Interviewer: The target is a thiamine-binding protein domain-containing protein from Bifidobacterium: MNESKQINRNAVRQEVPTDPETGKPYINTVAAVAIAPSGVGAELSEYVSQAVAVIRDSGLPNETNAMFTNIEGDLDDVLRVVRDATMKLAEQGYRTGVTLKLDIRPGFSGQLTEKSKLVDELLAE

The starting nanobody, numbered sequentially along its chain, is: QLQLVESGGGLVQAGGSMRLSCAASRNTIHLLIGWHRQAPGKQRELVAKIIGYYVTFADSVKGRFTISRDNTKNTVYLQMNSLKVEDTAVYYCAAMETSGEWEYWGQGTQVTVSS

Predicted structure:
């Protein structure tokens, strides 16, 4: 299906890429995640850095802002990376808080900055 | 920045086969790469797309075209089989990096299918 044919900034059903061997769909997902232990006091940044490093080393597109680390990939891969980052703190015995927001847009990619880029384009018109 | 260069086009008889290449200036495994085509007097249309090793095809080419990649060469391939005169077009590869739109485009390669 030609994706450009029907798109008018509203959500439109998109063709979902699949693995030709297994039929597994690629479900494009952006996650905003914050992972931090409770009760560590002055060492908080050290432990947060450990979890963020797992995300950065995952090979998935990512960026970190003041509040969250954002990642993009297939839903299964995104959730696995969040799990692995969480395990980095939890396996050391820390009470660990995880805040996770998912934005799932099957049939797309390049969504990490899509919303702000669209606004910039509209304001330039 | 990302540069894309198509190659492999030319003249082919109906029923024949042709493979197009889209060479990228860097790794594109996490990007949606799409093959588009534009026939004379027609709008550009998406015919196939790939992200990682996941693929989809327009109905007009299902069963005849396949798409693959070689990450060691940063290259995506479009294999076109059972070609028809209607497949005659300029074929472009494009990438969707940050905008949610087809942001980067190659120069295009002509495919001409003669009867």
């Amino acid at each position: 299906m030609n994706e450009s044919k029907q798109i008018n900034r509203n959500a439109v059903r998109q063709e979902v890429p699949t693995d030709p061997e297994t039929g597994k769909p690629y479900i494009n997902t952006v996650a905003a995640v914050a992972i931090a232990p409770s009760g560590v006091g002055a060492e908080l940044s050290e432990y947060v850095s450990q979890a963020v490093a797992v995300i950065r080393d995952s090979g998935l597109p990512n960026e970190t802002n003041a509040m969250f680390t954002n990642i993009e990939g297939d839903l299964d891969d995104v959730l696995r990376v969040v799990r692995d980052a969480t395990m980095k703190l939890a396996e050391q015995g820390y009470r660990t808080g995880v805040t996770l927001k998912l934005d799932i847009r099957p049939g797309f990619s390049g969504q990490l900055t899509e919303k702000s880029k669209l606004v910039d384009e509209l304001l330039a018109e | 920045q990302l540069q894309l260069v198509e190659s492999g086009g030319g003249l082919v008889q109906a029923g024949g086969s042709m493979r197009l290449s889209c060479a990228a200036s860097r790794n594109t495994i996490h990007l949606l790469i799409g093959w588009h085509r534009q026939a004379p007097g027609k709008q550009r249309e998406l015919v196939a797309k790939i992200i990682g090793y996941y693929v989809t095809f327009a109905d007009s080419v299902k069963g005849r075209f396949t798409i693959s990649r070689d990450n060691t060469k940063n290259t995506v391939y479009l294999q076109m089989n059972s070609l028809k005169v209607e497949d005659t077009a300029v074929y472009y590869c494009a990438a969707m990096e940050t905008s949610g739109e087809w942001e980067y485009w190659g120069q295009g390669t002509q495919v001409t299918v003669s009867s």

Designer: All structures and binding effects here are computed, not measured.

Interviewer: Is binding worse or better with T56Y in the binder's CDR2?

Designer: Better, by prediction, so the edit is kept. Threonine only grazes target E15 and P17, whereas the longer tyrosine rests against E15. The pose also shifts, so that contact may not explain the whole gain.

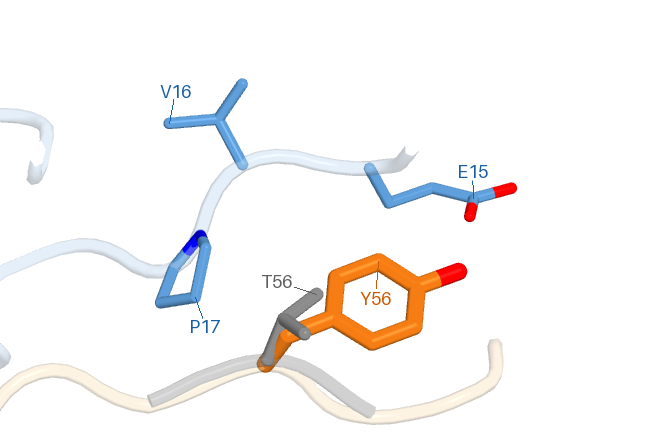
T56Y beside target E15, V16 and P17, with the old side chain gray, the new one orange and target residues blue. Here and below, any dashes link polar atoms that lie close in one sampled model; a bond that most other predictions lack is treated as absent in the text.

Interviewer: Y56F would impair recognition of the target. True?

Designer: True, predicted recognition is far worse, and Y56 stays. Tyrosine contacts target E15, but with phenylalanine the binder has no reliable placement. Only the hydroxyl is removed, suggesting that a purely nonpolar ring is ill suited beside this glutamate.

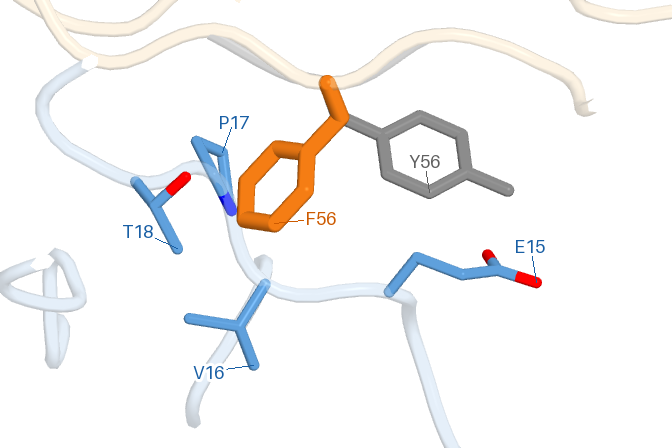
Y56F laid onto the earlier design's pose, near target E15, V16, P17 and T18.

Interviewer: If the best design so far carried I51F, would it bind more strongly?

Designer: No, it is predicted to weaken greatly. Binder I51 nestles against target P17 and Y26, while phenylalanine leaves the pose uncertain. A rigid ring is probably too bulky for this space, and isoleucine remains.

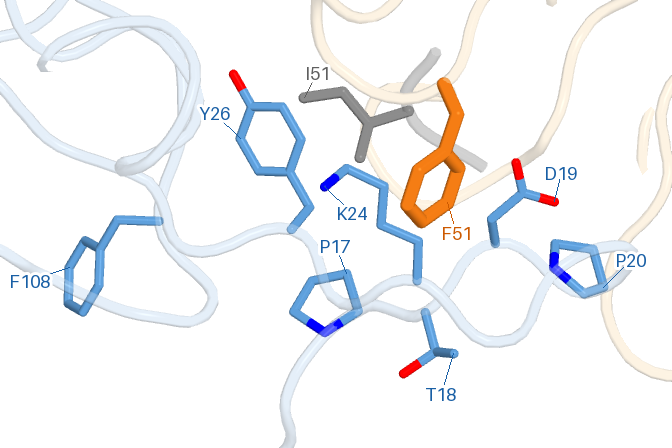
I51F among target residues including P17, Y26 and F108.

Interviewer: Is Y53R tolerated without loss of affinity?

Designer: Yes, and predicted affinity even improves. The CDR2 tyrosine only skims target T18, D19 and P20, while arginine forms a salt bridge with D19. A positive charge seems to suit this acidic loop, and the best design so far becomes T56Y+Y53R.

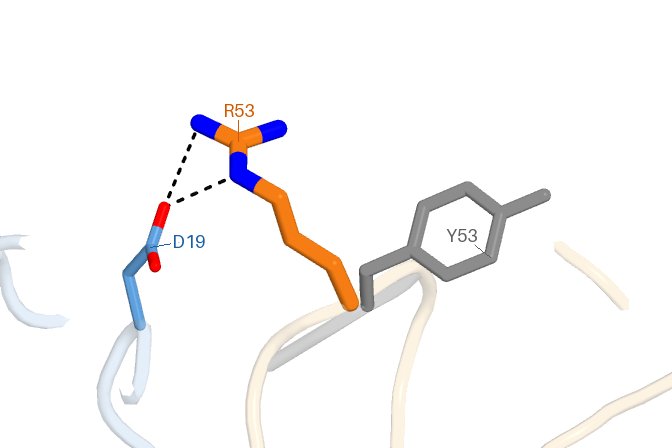
Y53R beside target D19.

Interviewer: Does Y54N make binding worse or better?

Designer: Far worse in the prediction, so Y54 stays. Its ring lies across target P17, T18, D19, P25 and Y26, and with asparagine no dependable pose emerges. A small amide presumably cannot cover that proline-rich surface.

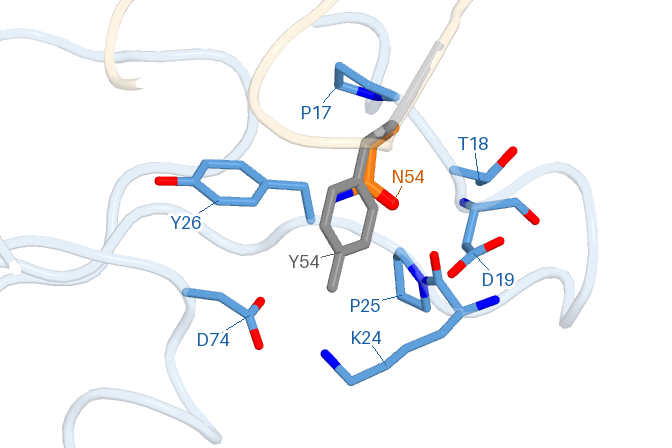
Y54N laid onto the earlier design's pose, near target residues including P17, P25 and Y26.

Interviewer: V55T would impair recognition. Is that true?

Designer: No, computed recognition stays steady, and the edit is not adopted. Either residue makes a backbone-to-backbone hydrogen bond with target T18, which probably explains why a similarly shaped side chain changes little.

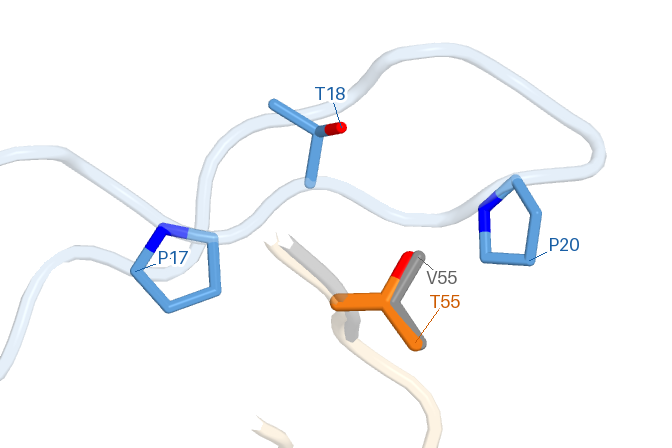
V55T beside target P17, T18 and P20.

Interviewer: With T98G in CDR3, would binding get stronger?

Designer: Yes, it is predicted to strengthen. Threonine leans against target E114, whereas glycine makes a backbone-to-backbone hydrogen bond with target G110, which binder E97 now also touches. Removing the side chain may let the loop settle closer. The best design so far is now T56Y+Y53R+T98G.

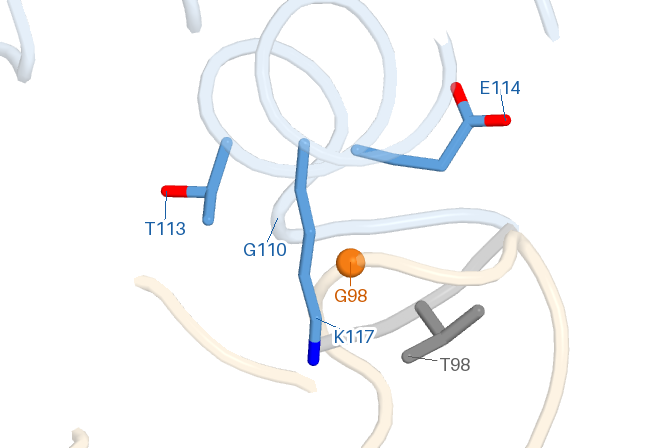
T98G near target G110, T113, E114 and K117.

Interviewer: Is L32G in CDR1 tolerated without loss of affinity?

Designer: Yes, with modelled affinity about unchanged, though L32 is retained. Glycine gives up leucine's packing against target F108 and S109 but preserves the backbone hydrogen bond to S109. Binder K49 gains a hydrogen bond to the target's G107 backbone and binder M96 meets target Q14, which may compensate.

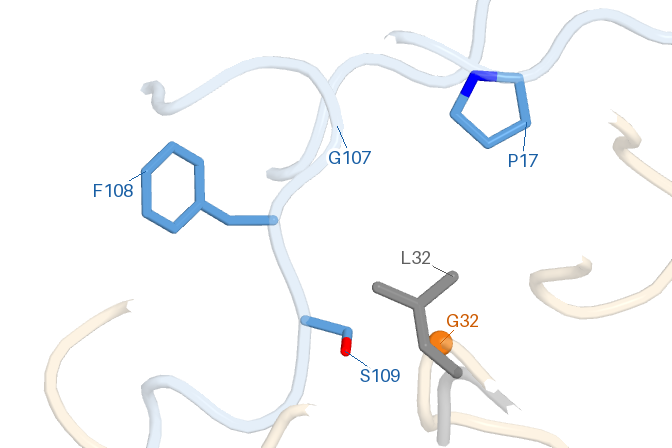
L32G near target P17, G107, F108 and S109.

Interviewer: Is binding worse or better with Y54H?

Designer: Neither, by prediction, so tyrosine remains. Histidine covers the same target residues, P17, T18, D19, P25 and Y26, although binder Y56 loses touch with P17. Set beside the asparagine result, this suggests that a flat ring is what matters.

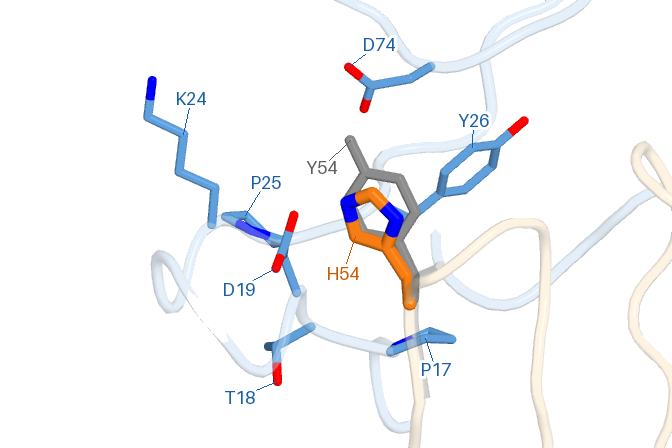
Y54H among target residues including P17, T18, D19, P25 and Y26.

Interviewer: G98M would impair recognition. True or false?

Designer: True, predicted recognition is impaired, and G98 stays. Methionine reaches target E114, K117 and L118, but the backbone bond to target G110 disappears. The added packing apparently cannot replace a close backbone approach.

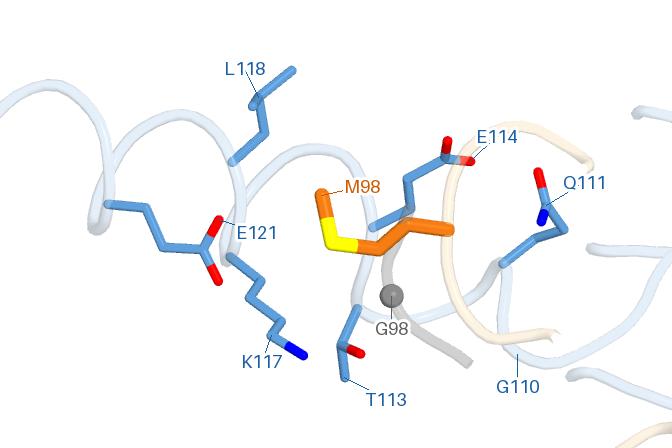
G98M near target residues including G110, E114, K117 and L118.

Interviewer: If the binder carried L32Q, would it bind more strongly?

Designer: No, it is expected to weaken, so leucine stays. Glutamine keeps the backbone bond to target S109 and adds a hydrogen bond to the target's G107 backbone, but loses contact with F108. Binder Y56 and G98 gain hydrogen bonds too, while binder R53 loses a salt bridge it has by now with target E21. These mixed changes offer no clear cause.

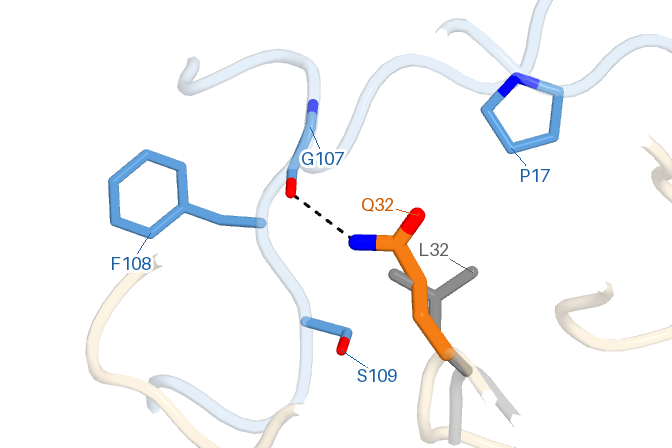
L32Q near target P17, G107, F108 and S109.

Interviewer: Can the binder take S99G without losing affinity?

Designer: Yes, computed affinity is about the same, and the edit is left out. Serine only brushes target E114, and glycine is similarly peripheral to target F108, G110 and Q111. Neither appears to contribute much.

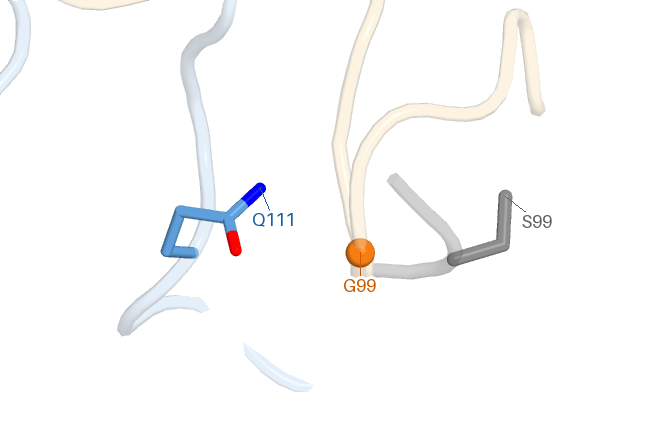
S99G beside target Q111, with the old binder laid onto the new pose.

Interviewer: Does G98L leave binding worse or better?

Designer: Worse, by prediction, so glycine is retained. Leucine touches target L118 but forfeits the backbone bond to target G110. Binder E97 also loses contact with G110, and binder R53 loses its bridge to target E21. Threonine, methionine and leucine all trail glycine, suggesting that a side chain here obstructs the loop's fit.

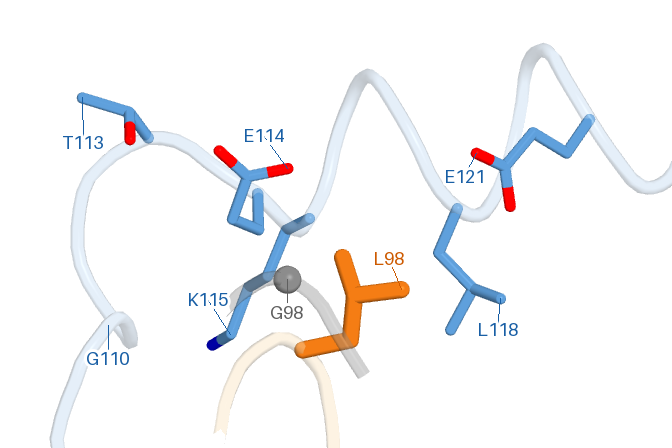
G98L near target residues including G110, E114 and L118.

Interviewer: M96L in CDR3 would impair recognition. True?

Designer: Not true; modelled recognition holds steady, and M96 remains. Both residues sit against target F108 and hydrogen-bond through their backbone to target S109, so either hydrophobic side chain seems adequate. Binder G98 gains a backbone bond to S109 without evident benefit.

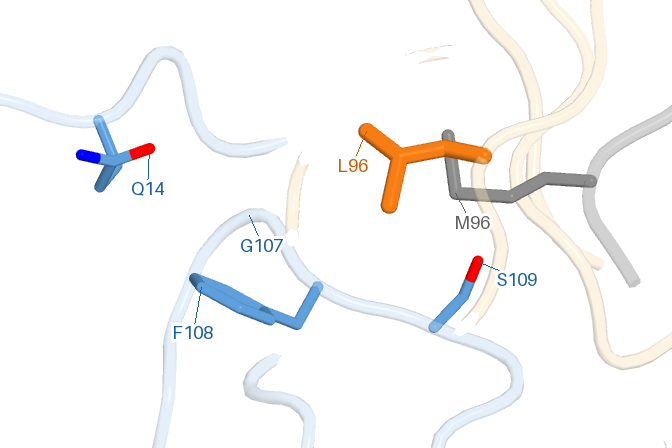
M96L near target Q14, G107, F108 and S109.

Interviewer: Would G100Y strengthen binding?

Designer: No, predicted binding stays about the same, so this step is not carried forward. Glycine scarcely meets target F108 and Q111. Tyrosine reaches target I7, and binder E101 gains a hydrogen bond to target Q14, but these extra contacts bring no clear advantage.

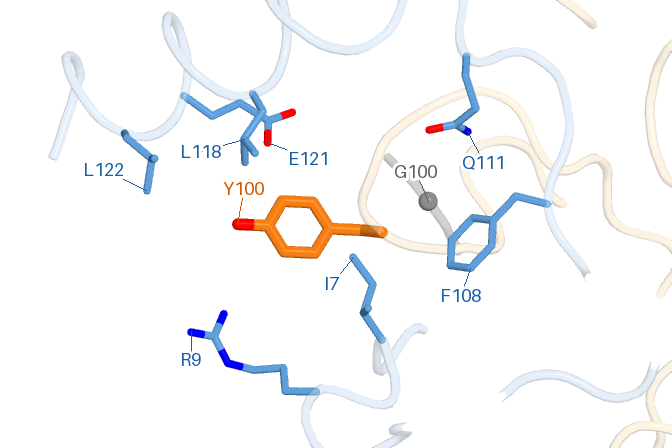
G100Y among target residues including I7, F108 and Q111.

Interviewer: Is L32P tolerated without loss of affinity?

Designer: No, predicted affinity falls sharply, and leucine stays. Proline still touches target S109 but loses the F108 contact and the backbone bond to S109. Binder M96 loses its own bond to S109, and binder E97 parts from target G110. Since glycine is tolerated, the likely problem is proline's backbone, which is constrained and has no amide hydrogen to donate.

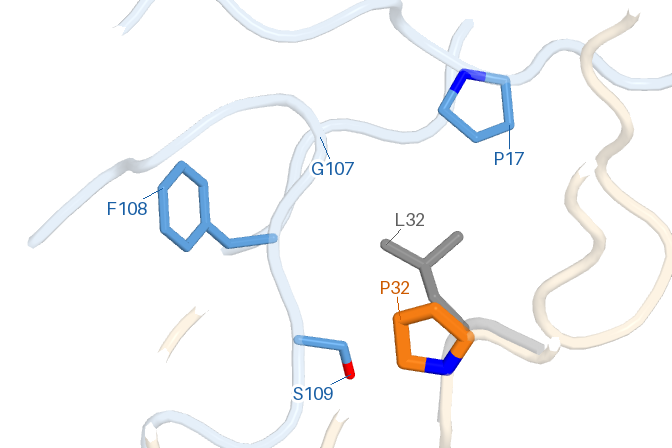
L32P near target P17, G107, F108 and S109.

Interviewer: With T98G now present, is binding worse or better with V55T?

Designer: Neither; the prediction is again about unchanged, and valine remains. The backbone bond to target T18 persists, and threonine's hydroxyl seems to add nothing.

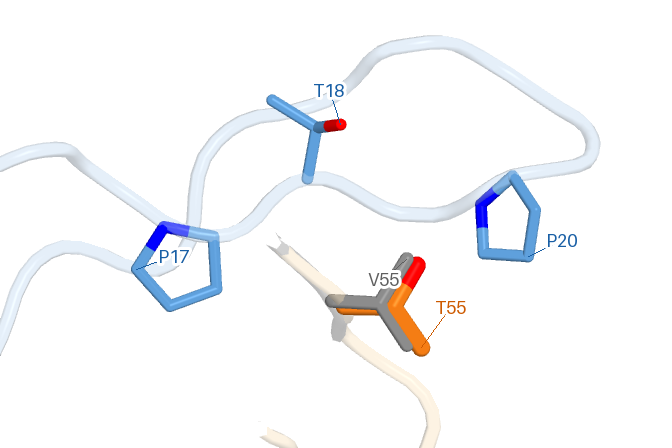
V55T near target P17, T18 and P20.

Interviewer: Y56N would impair recognition. Is that so?

Designer: No, predicted recognition stays steady, though Y56 is kept. Tyrosine lies against target E15 and P17, while asparagine only grazes E15, V16 and P17, so packing alone cannot explain this position. A polar group reaching farther than threonine's would fit every variant, but that is tentative because the designs differ elsewhere.

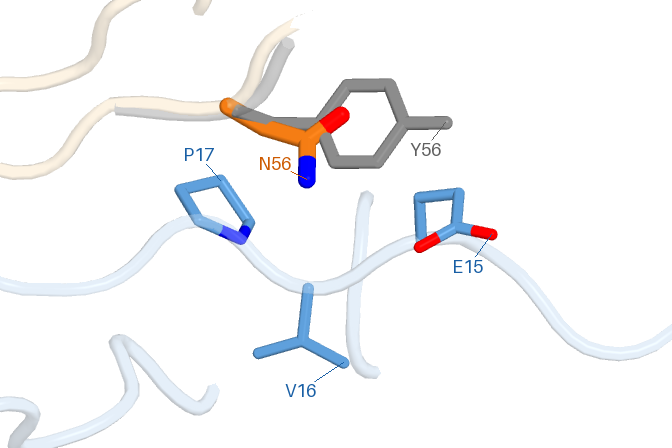
Y56N beside target E15, V16 and P17.

Interviewer: Which design ranks best overall?

Designer: T56Y+Y53R+T98G, which is predicted to bind far better than the start and has a confidently modelled interface. Its sequence is: QLQLVESGGGLVQAGGSMRLSCAASRNTIHLLIGWHRQAPGKQRELVAKIIGRYVYFADSVKGRFTISRDNTKNTVYLQMNSLKVEDTAVYYCAAMEGSGEWEYWGQGTQVTVSS

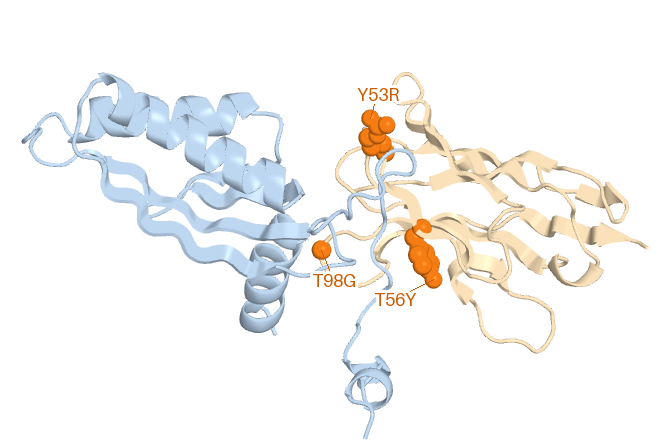
The whole final complex, with the target pale blue, the binder pale orange and the changes T56Y+Y53R+T98G as orange spheres.

Interviewer: What does this target want from a binder?

Designer: The predictions favor a grip on two target loops. Along E15 to Y26, the binder's CDR2 does best with isoleucine at 51, arginine at 53 facing target D19 and E21, a ring such as tyrosine or histidine at 54, and polar-tipped tyrosine or asparagine at 56. Valine or threonine at 55 supplies a backbone bond.

Along target F108 to G110, they favor backbone hydrogen bonds from binder positions 32, 96 and 98, with leucine or glycine at 32, methionine or leucine at 96, and glycine at 98. Binder H30, K49, E97 and E103 also make contacts, but their preferences are untested.

In the binder, the predictions argue against phenylalanine at 51 or 56, asparagine at 54, glutamine and especially proline at 32, and bulk at 98.